Q: The target is a cyclin N-terminal domain-containing protein from Mucoromycotina, and this sequence may be one domain of it: MFATVSSKSPEALLSFTTNTATTLLPINNNNRRKMYNKYRYNNRQLPPLNEFIANVFKRSKLSPCVCLVSLIYLQRLKSCLPSHACGQVDTPYRLFLAAILTASKFLSETGTCLTSQAMVVMTDYAYSSKDINMMERSFLGLIKYNLFVNVEAIKDYLAIHGKVLEMDLIEEI
The binder is a 64-residue minibinder, and this is the starting sequence, the first reference: SEEEILKEARFIFIELLFYGGGKDKEKMKKSVEEFLKKLENSKENSEEIEEAKEFARDFLEYLS

Co-folded model of the target and the binder:
């Protein structure tokens, strides 16, 4: 599958992606402050999620199509999660990384993340290659048979979210 | 049955995805060890069962 999508606002894409990763698990508002304070992990500090995602987008130079496919994967993953699963401090970060890495590999004809080692560098060593490999394998185990994304899936997703994302399908090839 | 074993594998994959050092490591390790034992006792040798075994072994190594 090859499709061309436009992204008129990198800020809209960043904001939507941040919200999607944050809300994938039911996290009550009383725990949001605790989750922020627990972003610090063994003297390694995770930046706020939106800054983390912005840095990965900047450093990876992923196409809007890869980013969109990752959002579709996160939507698909939600149907596989147990109800009210308790998130860890860094669960939104792990969900984002797993989805974007899987999407980049599915669409591998573009300038995508090449290896888990590249992701280690892009995340400022917040995650080891072992961490990233386990995220990827878990994600694949949950959705592996449902990785195919065709133009219809993209059209359906954009019909619902395209205005907020400020994204449009331009042309399919 | 293979279907029941693979259904349990989905729960293990979820634990792998969410592990970030805040969960009870020893409880998770025990759960994965019990699951791996079920897989090894299975007479099924499908690609899915072998993948689940490999994930379980890798998860145990990761937790070490």
């Amino acid at each position: 599958m090859f499709a061309t999508v436009s992204s008129k606002s990198p800020e809209a894409l960043l904001s939507f992606t941040t919200n999607t990763a944050t809300t994938l698990l039911p996290i009550n508002n009383n725990n949001r402050r605790k989750m922020y304070n627990k972003y610090r992990y063994n003297n390694r500090q995770l930046p706020p999620l939106n800054e983390f995602i912005a840095n990965v987008f900047k450093r990876s130079k992923l196409s809007p199509c890869v980013c969109l496919v990752s959002l579709i994967y996160l939507q698909r993953l939600k149907s596989c999660l147990p109800s009210h699963a308790c998130g860890q401090v860094d669960t939104p970060y792990r969900l984002f990384l797993a989805a974007i890495l899987t999407a980049s590999k599915f669409l591998s004809e573009t300038g995508t993340c090449l290896t888990s080692q590249a992701m280690v560098v892009m995340t400022d060593y917040a995650y080891s290659s072992k961490d990233i490999n386990m995220m990827e394998r878990s994600f694949l185990g949950l959705i592996k048979y449902n990785l195919f994304v065709n133009v219809e899936a993209i059209k359906d997703y954009l019909a619902i979210h395209g205005k907020v994302l400020e994204m449009d399908l331009i042309e399919e090839i | 049955s293979e279907e029941e074993i693979l259904k349990e594998a989905r729960f293990i994959f979820i634990e792998l995805l969410f592990y970030g050092g805040g969960k009870d490591k020893e409880k998770m390790k025990k759960s994965v060890e019990e699951f791996l034992k079920k897989l090894e006792n299975s007479k099924e040798n499908s690609e899915e069962i072998e993948e689940a075994k490999e994930f379980a072994r890798d998860f145990l190594e990761y937790l070490s």
Where on the target does it sit?

A: It sits on a mostly greasy surface built from helices and the loops between them. The target's L25, L81, P82, L95, M134, M135 and L142 supply the hydrophobic part, while its K130, D131, R137 and K144 add charge around it. The binder's helix 1 covers much of this with F13, I14, L16, L17 and F18. Its helix 3 brings F55, D58, which forms a salt bridge with the target's R137, and Y62. All the structures and all the outcomes discussed here are model predictions; none has been measured in an experiment.

Q: Take F18Y/Y62F first. F18, on helix 1, touches the target's L25, L81, T91 and L95. Y62, on helix 3, touches K130, D131 and M134 and hydrogen-bonds to D131. Does the double mutant improve complementarity at the interface?

A: No, binding is predicted to worsen, so the reference stays. Neither new side chain has a reliably modelled position, so the contacts can't explain the result or divide the blame between the two mutations.

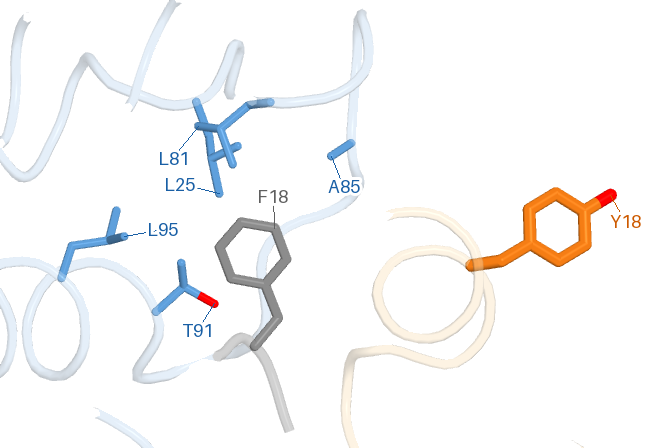
F18Y, with the old side chain in gray, the new one in orange and the target's L25, L81, A85, T91 and L95 in blue. The close-ups each come from a single predicted structure, whose polar contacts are dashed; the discussion ignores those that don't recur across predictions.

Q: Next is F13I/L16M, both on helix 1. F13 rests against the target's G141 and L142, and L16 against its M134. Does this mutant give the target a stronger partner than the reference?

A: Yes, a stronger partner by prediction, and F13I/L16M becomes the reference. I13 now touches the target's S138 and L142, and M16 keeps M134. Those are small shifts that don't account for the gain, and the two mutations can't be separated here.

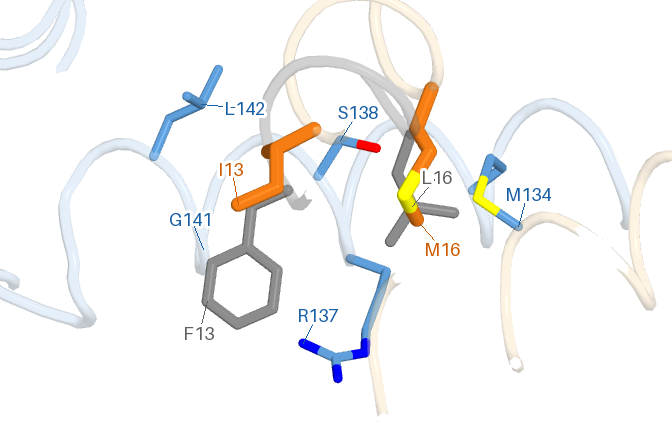
F13I and L16M beside the target's M134, R137, S138, G141 and L142.

Q: Now Y62F by itself. Y62 touches the target's K130, D131 and M134, hydrogen-bonds to D131, and makes a backbone hydrogen bond to K130. Would losing the hydroxyl hurt how this binder sticks to the target?

A: Yes, it's predicted to hurt, and the reference is kept. F62 still touches K130 and M134 and keeps the backbone bond, but both the contact and the hydrogen bond with D131 are gone. The likely reason is that phenylalanine has no polar group to offer that aspartate. Elsewhere, the binder's L17 gains the target's L95 and its F11 loses H84.

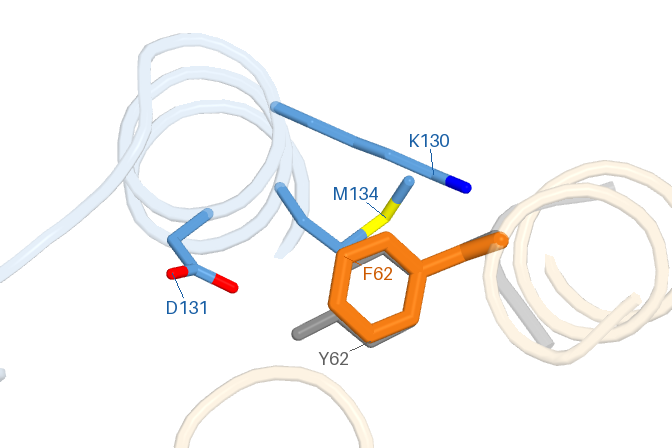
Y62F beside the target's K130, D131 and M134.

Q: What about R10K? R10, on helix 1, hydrogen-bonds through its side chain to the backbone of the target's C80, and it lies near K144, which carries the same charge. Can the R10K mutant out-bind the reference?

A: No, the prediction is roughly a tie, so the reference doesn't change. K10 keeps the hydrogen bond to C80's backbone. Lysine is also long and positively charged, which probably explains why so little changes.

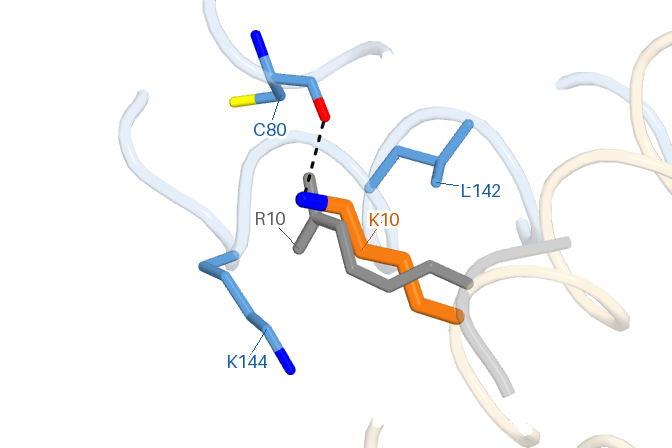
R10K beside the target's C80, L142 and K144.

Q: Position 18 again, this time F18T. In the current reference F18 touches the target's L25, T91 and L95. If the binder carried threonine there, would its binding get stronger?

A: Yes, much stronger according to the prediction, and F18T joins the reference. T18 touches the target's G87 and T91, while the binder's L17 picks up L95. On paper the site gives up greasy contact, so the contact list doesn't fully explain the size of the gain. One inference is that a small, partly polar side chain suits this spot better than a bulky ring.

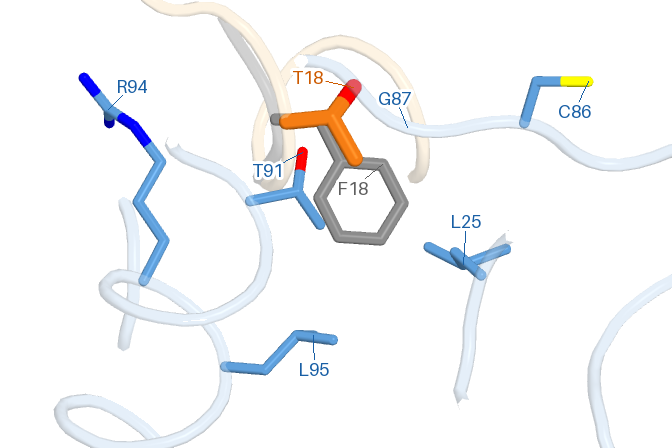
F18T beside the target's L25, C86, G87, T91, R94 and L95.

Q: Then R10E/F11L. R10 hydrogen-bonds to the backbone of the target's C80 near K144, and F11 touches the target's P82 and H84. Is this mutant better, worse or the same as the reference?

A: Worse, by prediction, and the reference stands. E10 has only faint contact with the target's C80, P82, L142 and K144, and its hydrogen bond is lost. L11 likewise only grazes P82 and H84. Both positions seem to lose grip, but the pair doesn't show which loss matters more.

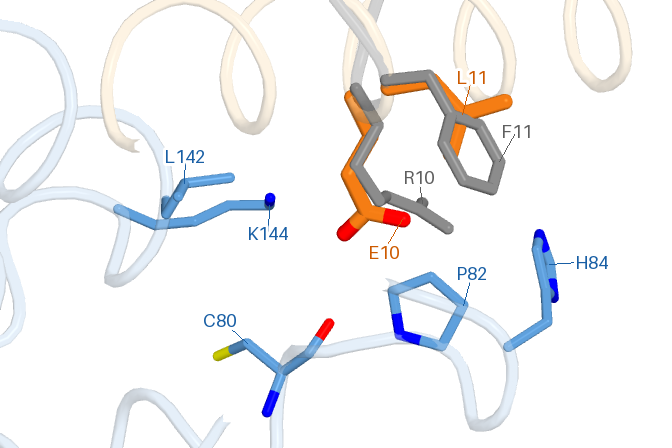
R10E and F11L beside the target's C80, P82, H84, L142 and K144.

Q: Consider I14F/G20S. I14, on helix 1, touches the target's L81, P82 and L142. G20, in the loop after that helix, is only marginally near Y41, R44, Q88, D90 and R94. Does this mutant improve complementarity with the target?

A: Yes, binding is predicted to improve, and I14F/G20S is carried forward. F14 keeps all three contacts and adds the target's L25, A85 and C86. S20 hydrogen-bonds to Q88 and D90, with a backbone hydrogen bond to N42. The binder's R10 also gains a hydrogen bond to L142's backbone and contacts with L142 and K144. A larger greasy ring and a new polar group both plausibly help, though their shares are unknown.

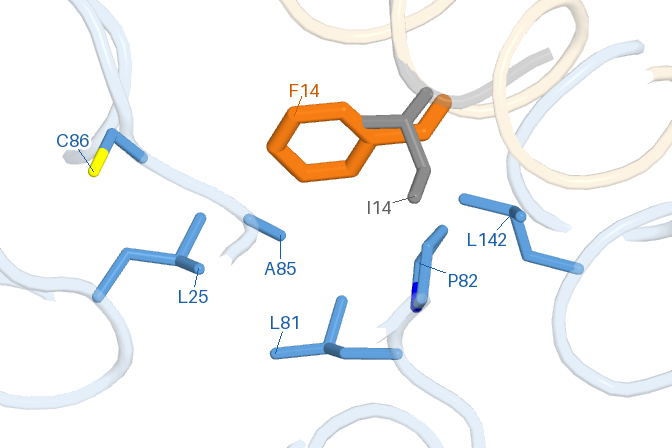
I14F beside the target's L25, L81, P82, A85, C86 and L142.

Q: Could G22E/Y62V make a stronger partner than the reference? G22, in the loop, has no steady contact with the target. Y62 has its contacts with K130, D131 and M134 and its hydrogen bonds to K130 and D131.

A: No, a far weaker one by prediction, so the reference remains. V62 touches only K130 and M134, and both of the tyrosine's hydrogen bonds disappear. E22 lies near the target's D90, where like charges should repel, and S20 loses its bonds to Q88 and D90. A new salt bridge from the binder's E54 to the target's R137 evidently doesn't compensate. The two mutations came together, so the blame is shared.

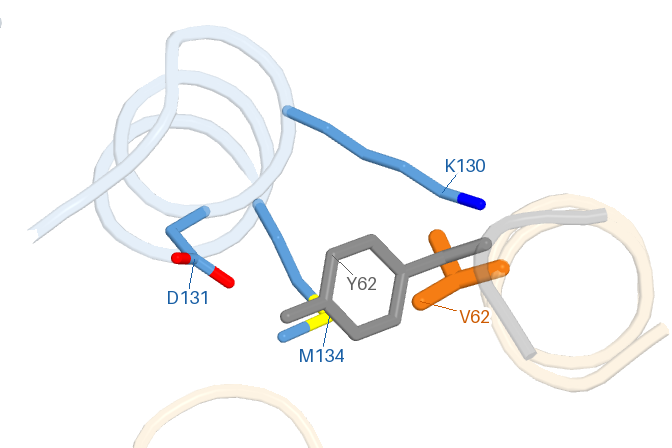
Y62V beside the target's K130, D131 and M134.

Q: Would S20N/E54V hurt how the binder sticks? S20 hydrogen-bonds to the target's Q88 and D90, with a backbone bond to N42. E54, on helix 3, makes only slight contact with R137.

A: No, the prediction shows no real effect, and the reference stays put. N20 keeps the hydrogen bonds to Q88 and D90 and touches Y41, but loses the backbone bond to N42. V54 is as marginal as E54 was. Asparagine is also small and polar, which fits the near-tie.

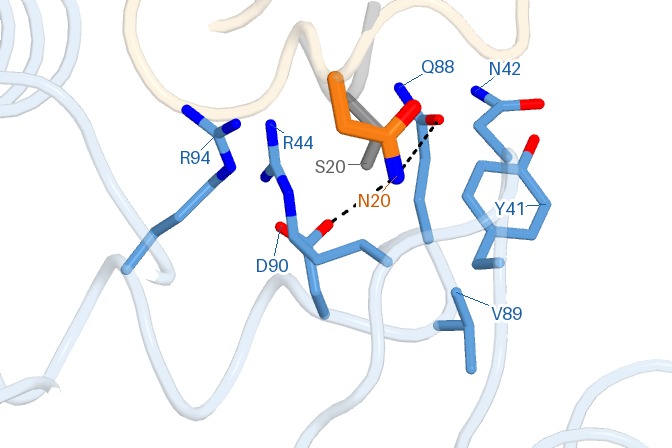
S20N beside the target's Y41, N42, R44, Q88, V89, D90 and R94.

Q: Can I13V/F14D out-bind the reference? I13 touches the target's S138, G141 and L142, and F14 touches L25, L81, P82, A85, C86 and L142.

A: No, it's predicted to fall far short, and the reference holds. Neither new side chain has a dependable modelled position, so there are no new contacts to read. A charged aspartate is a poor match for such greasy surroundings, which is a plausible cause, but this mutant alone doesn't isolate it.

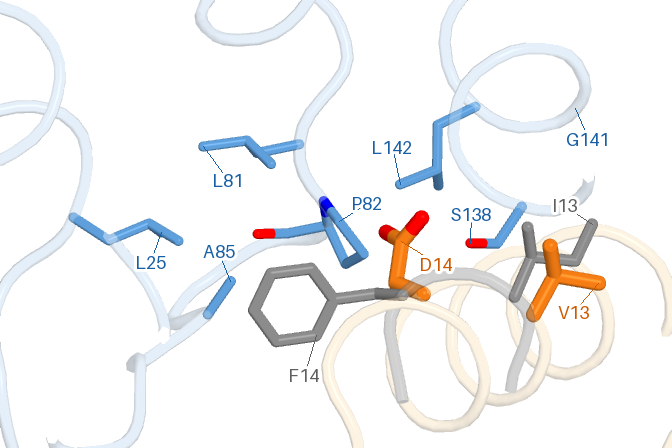
F14D and I13V beside the target's L25, L81, P82, A85, S138, G141 and L142.

Q: If the binder carried I13R/S20G, would its binding get stronger? I13 has its contacts with S138, G141 and L142, and S20 its hydrogen bonds to N42, Q88 and D90.

A: No, it's expected to stay about the same, and the reference is unchanged. The modelled binder sits differently, though. R13 now lies against the target's K105, a residue of like charge, and G20 shares a backbone-to-backbone hydrogen bond with Y145. The contacts don't explain the tie, and it says little about arginine in the original arrangement.

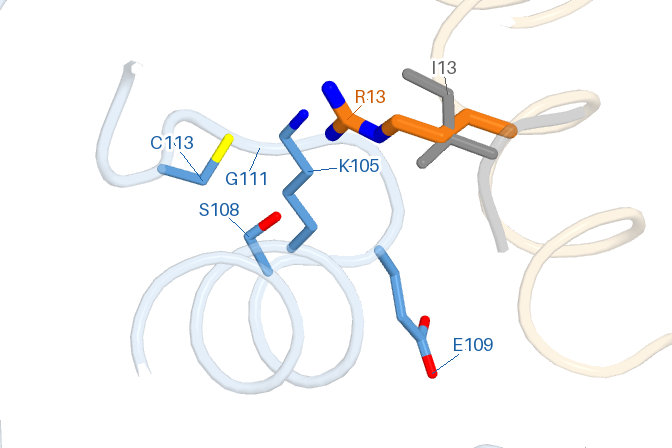
I13R beside the target's K105, S108, E109, G111 and C113.

Q: Is L17F/E61A better, worse or the same? L17, on helix 1, touches the target's L95, M135 and L142 and makes a backbone hydrogen bond to S138. E61, on helix 3, only grazes K130.

A: About the same, by prediction, so the reference carries on. F17 spreads over more of the target, adding R94, A98, S138 and F139, but the backbone bond to S138 goes. T18 also loses T91, and S20 loses its bond to D90. The gains and losses may simply offset each other. A61 grazes K130 much as E61 did.

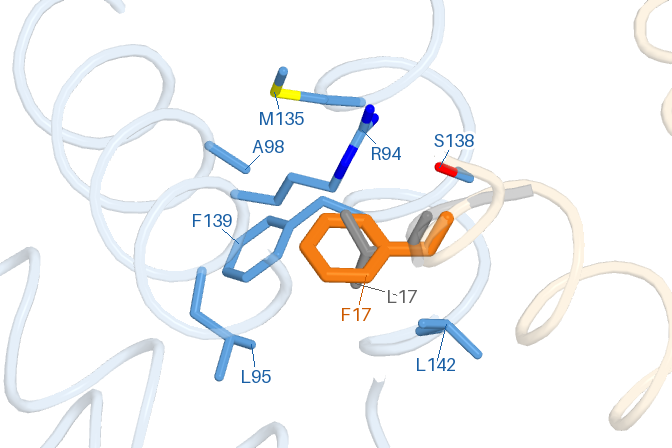
L17F beside the target's R94, L95, A98, M135, S138, F139 and L142.

Q: Does I13F/Y19F improve the fit? I13 touches the target's S138, G141 and L142. Y19, in the loop, makes a backbone hydrogen bond to R94.

A: No, binding is predicted to worsen greatly, and the reference is retained. F13 touches the same three residues, and F19 keeps the backbone bond. The losses are nearby: R10's hydrogen bonds to the backbones of C80 and L142, and L17's backbone bond to S138. The bulkier ring at 13 may disturb those neighbors, but the pair leaves that open.

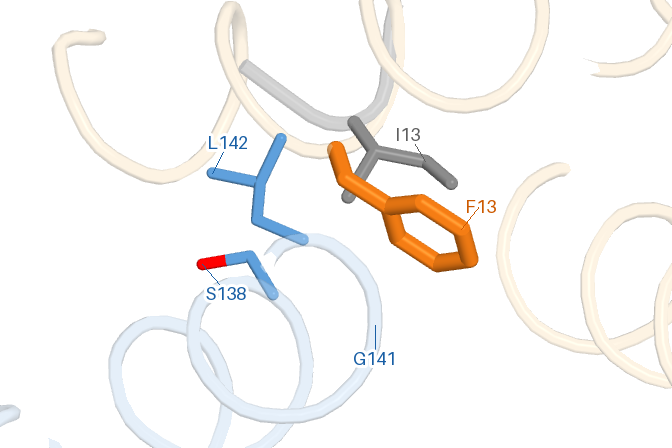
I13F beside the target's S138, G141 and L142.

Q: How about K23Q/E54I as a stronger partner? K23, in the loop, has no steady contact with the target, and E54 only brushes R137.

A: It's predicted to be an equivalent one, so the reference doesn't move. Q23 now touches the target's Q88, I54 still only brushes R137, and S20 loses its hydrogen bonds to Q88 and D90. Both mutations lie at the edge of the interface, which may be why they matter little.

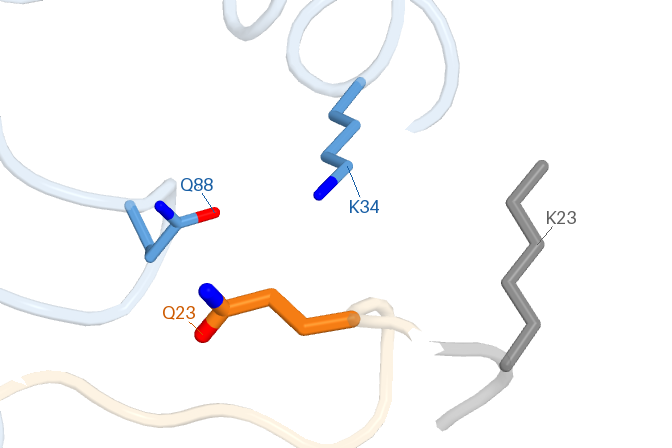
K23Q beside the target's K34 and Q88.

Q: Would E61P hurt? E61 makes only that faint contact with the target's K130.

A: Yes, it's predicted to hurt badly, and the reference is kept. P61 has no steady contact, and the whole modelled pose shifts. R10 loses its bond to L142's backbone, F14 loses C86 and M16 loses S138, while L17 gains S138. Proline tends to break helices, so the likely damage is to helix 3 itself rather than to one contact.

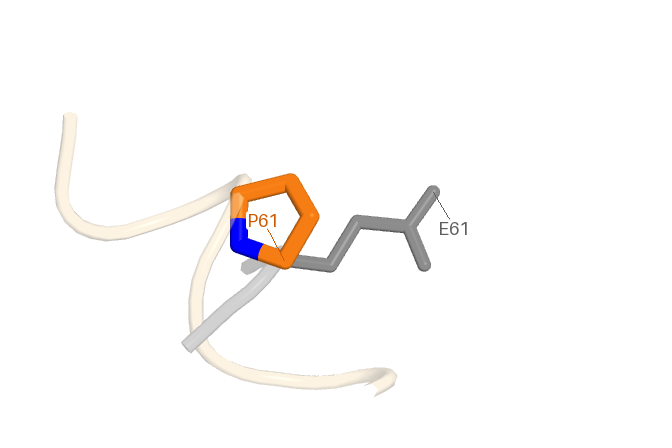
E61P on the binder's helix 3, with no target residue close enough to be drawn.

Q: Can E51W out-bind the reference? E51, on helix 3, is only slightly in touch with the target's Y145.

A: No, it falls short in the prediction, and the reference stays. W51 makes fuller contact with Y145, yet R10 loses its contact with K144. The added aromatic contact evidently doesn't pay for itself, and the contacts give no clear reason why.

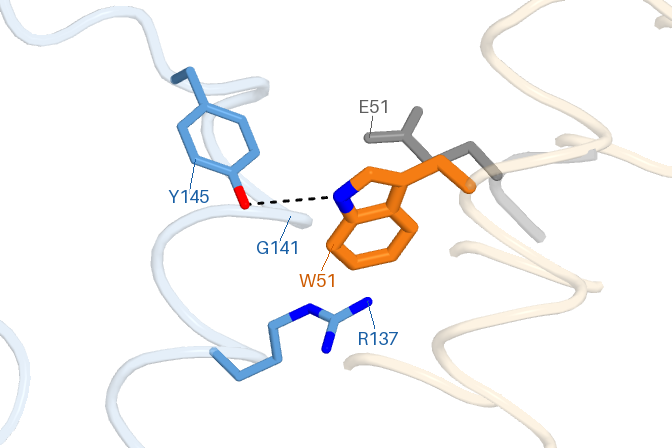
E51W beside the target's R137, G141 and Y145.

Q: If Y62 became threonine, would binding get stronger? Y62 still has K130, D131 and M134, with its hydrogen bonds to K130 and D131.

A: No, it's predicted to weaken severely, so the reference survives. T62 has no reliable modelled position. Threonine has a hydroxyl but no ring, so it is probably too small to replace the tyrosine.

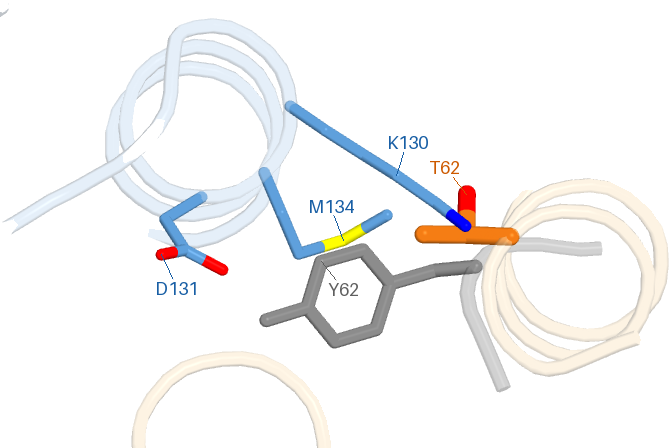
Y62T beside the target's K130, D131 and M134.

Q: Last, I13V alone. I13 touches the target's S138, G141 and L142. Better, worse or the same?

A: About the same, by prediction, and the reference is unchanged. V13 touches the same three residues, although T18 loses T91. Valine and isoleucine are similar greasy side chains, which fits. It also suggests that F14D did most of the harm in I13V/F14D.

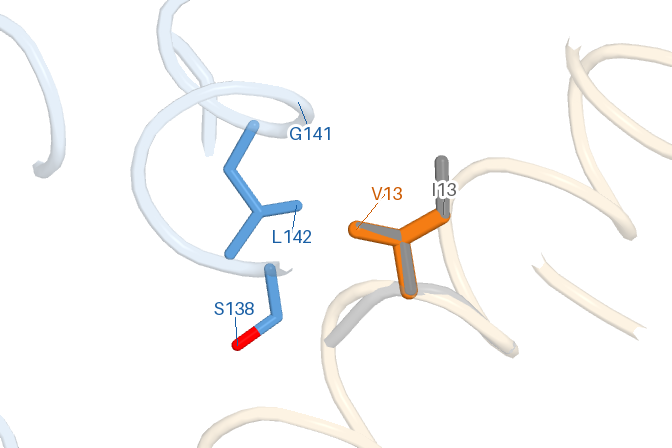
I13V beside the target's S138, G141 and L142.

Q: So which design ends up best?

A: The reference set by I14F/G20S, which carries F13I, L16M, F18T, I14F and G20S. It is predicted to bind far better than the starting design. Its sequence is: SEEEILKEARFIIFEMLTYSGGKDKEKMKKSVEEFLKKLENSKENSEEIEEAKEFARDFLEYLS

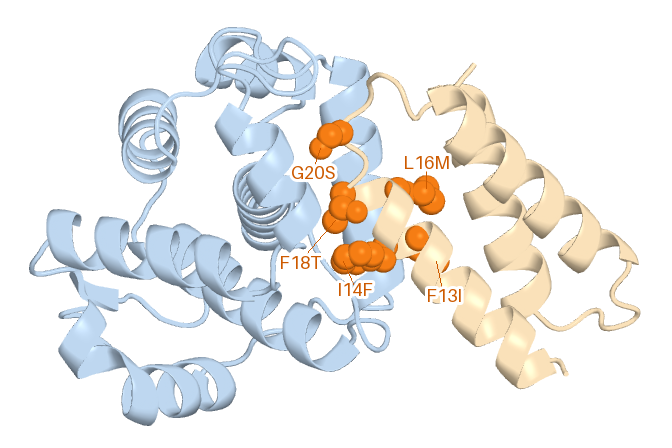
The whole final complex, with the target in pale blue, the binder in pale orange and the side chains that differ from the start as orange spheres.

Q: What does this target want from a binder, then?

A: The predictions favor a tyrosine at 62 most consistently. It combines a ring against K130 and M134 with a hydrogen bond to D131, and F, V and T all do worse, though V was tested only alongside G22E. At 14 they favor a large greasy side chain for the pocket around L25, L81, P82 and L142. Phenylalanine arrived together with G20S, so its own share is uncertain, but a charge there looks harmful.

At 18, small threonine is strongly favored over phenylalanine, and tyrosine fared badly in a pair. At 13, isoleucine or valine suits S138 and L142, while phenylalanine is doubtful, since it was in the starting design and in a poor pair. Position 10 wants a long, positive side chain reaching the backbone of C80; lysine matches arginine, and glutamate did poorly alongside F11L. Position 17 accepts leucine or, in a pair, phenylalanine. Position 20 seems to accept small polar residues near Q88 and D90. M16, against M134, is supported only as part of a pair.

F55 and D58 meet R137 in the final model, but neither was varied, so their importance is untested. As for what to avoid, the predictions disfavor proline at 61 and tryptophan at 51, even though the original residues there barely meet the target. A new contact is not a gain if it costs the helix or its neighbors.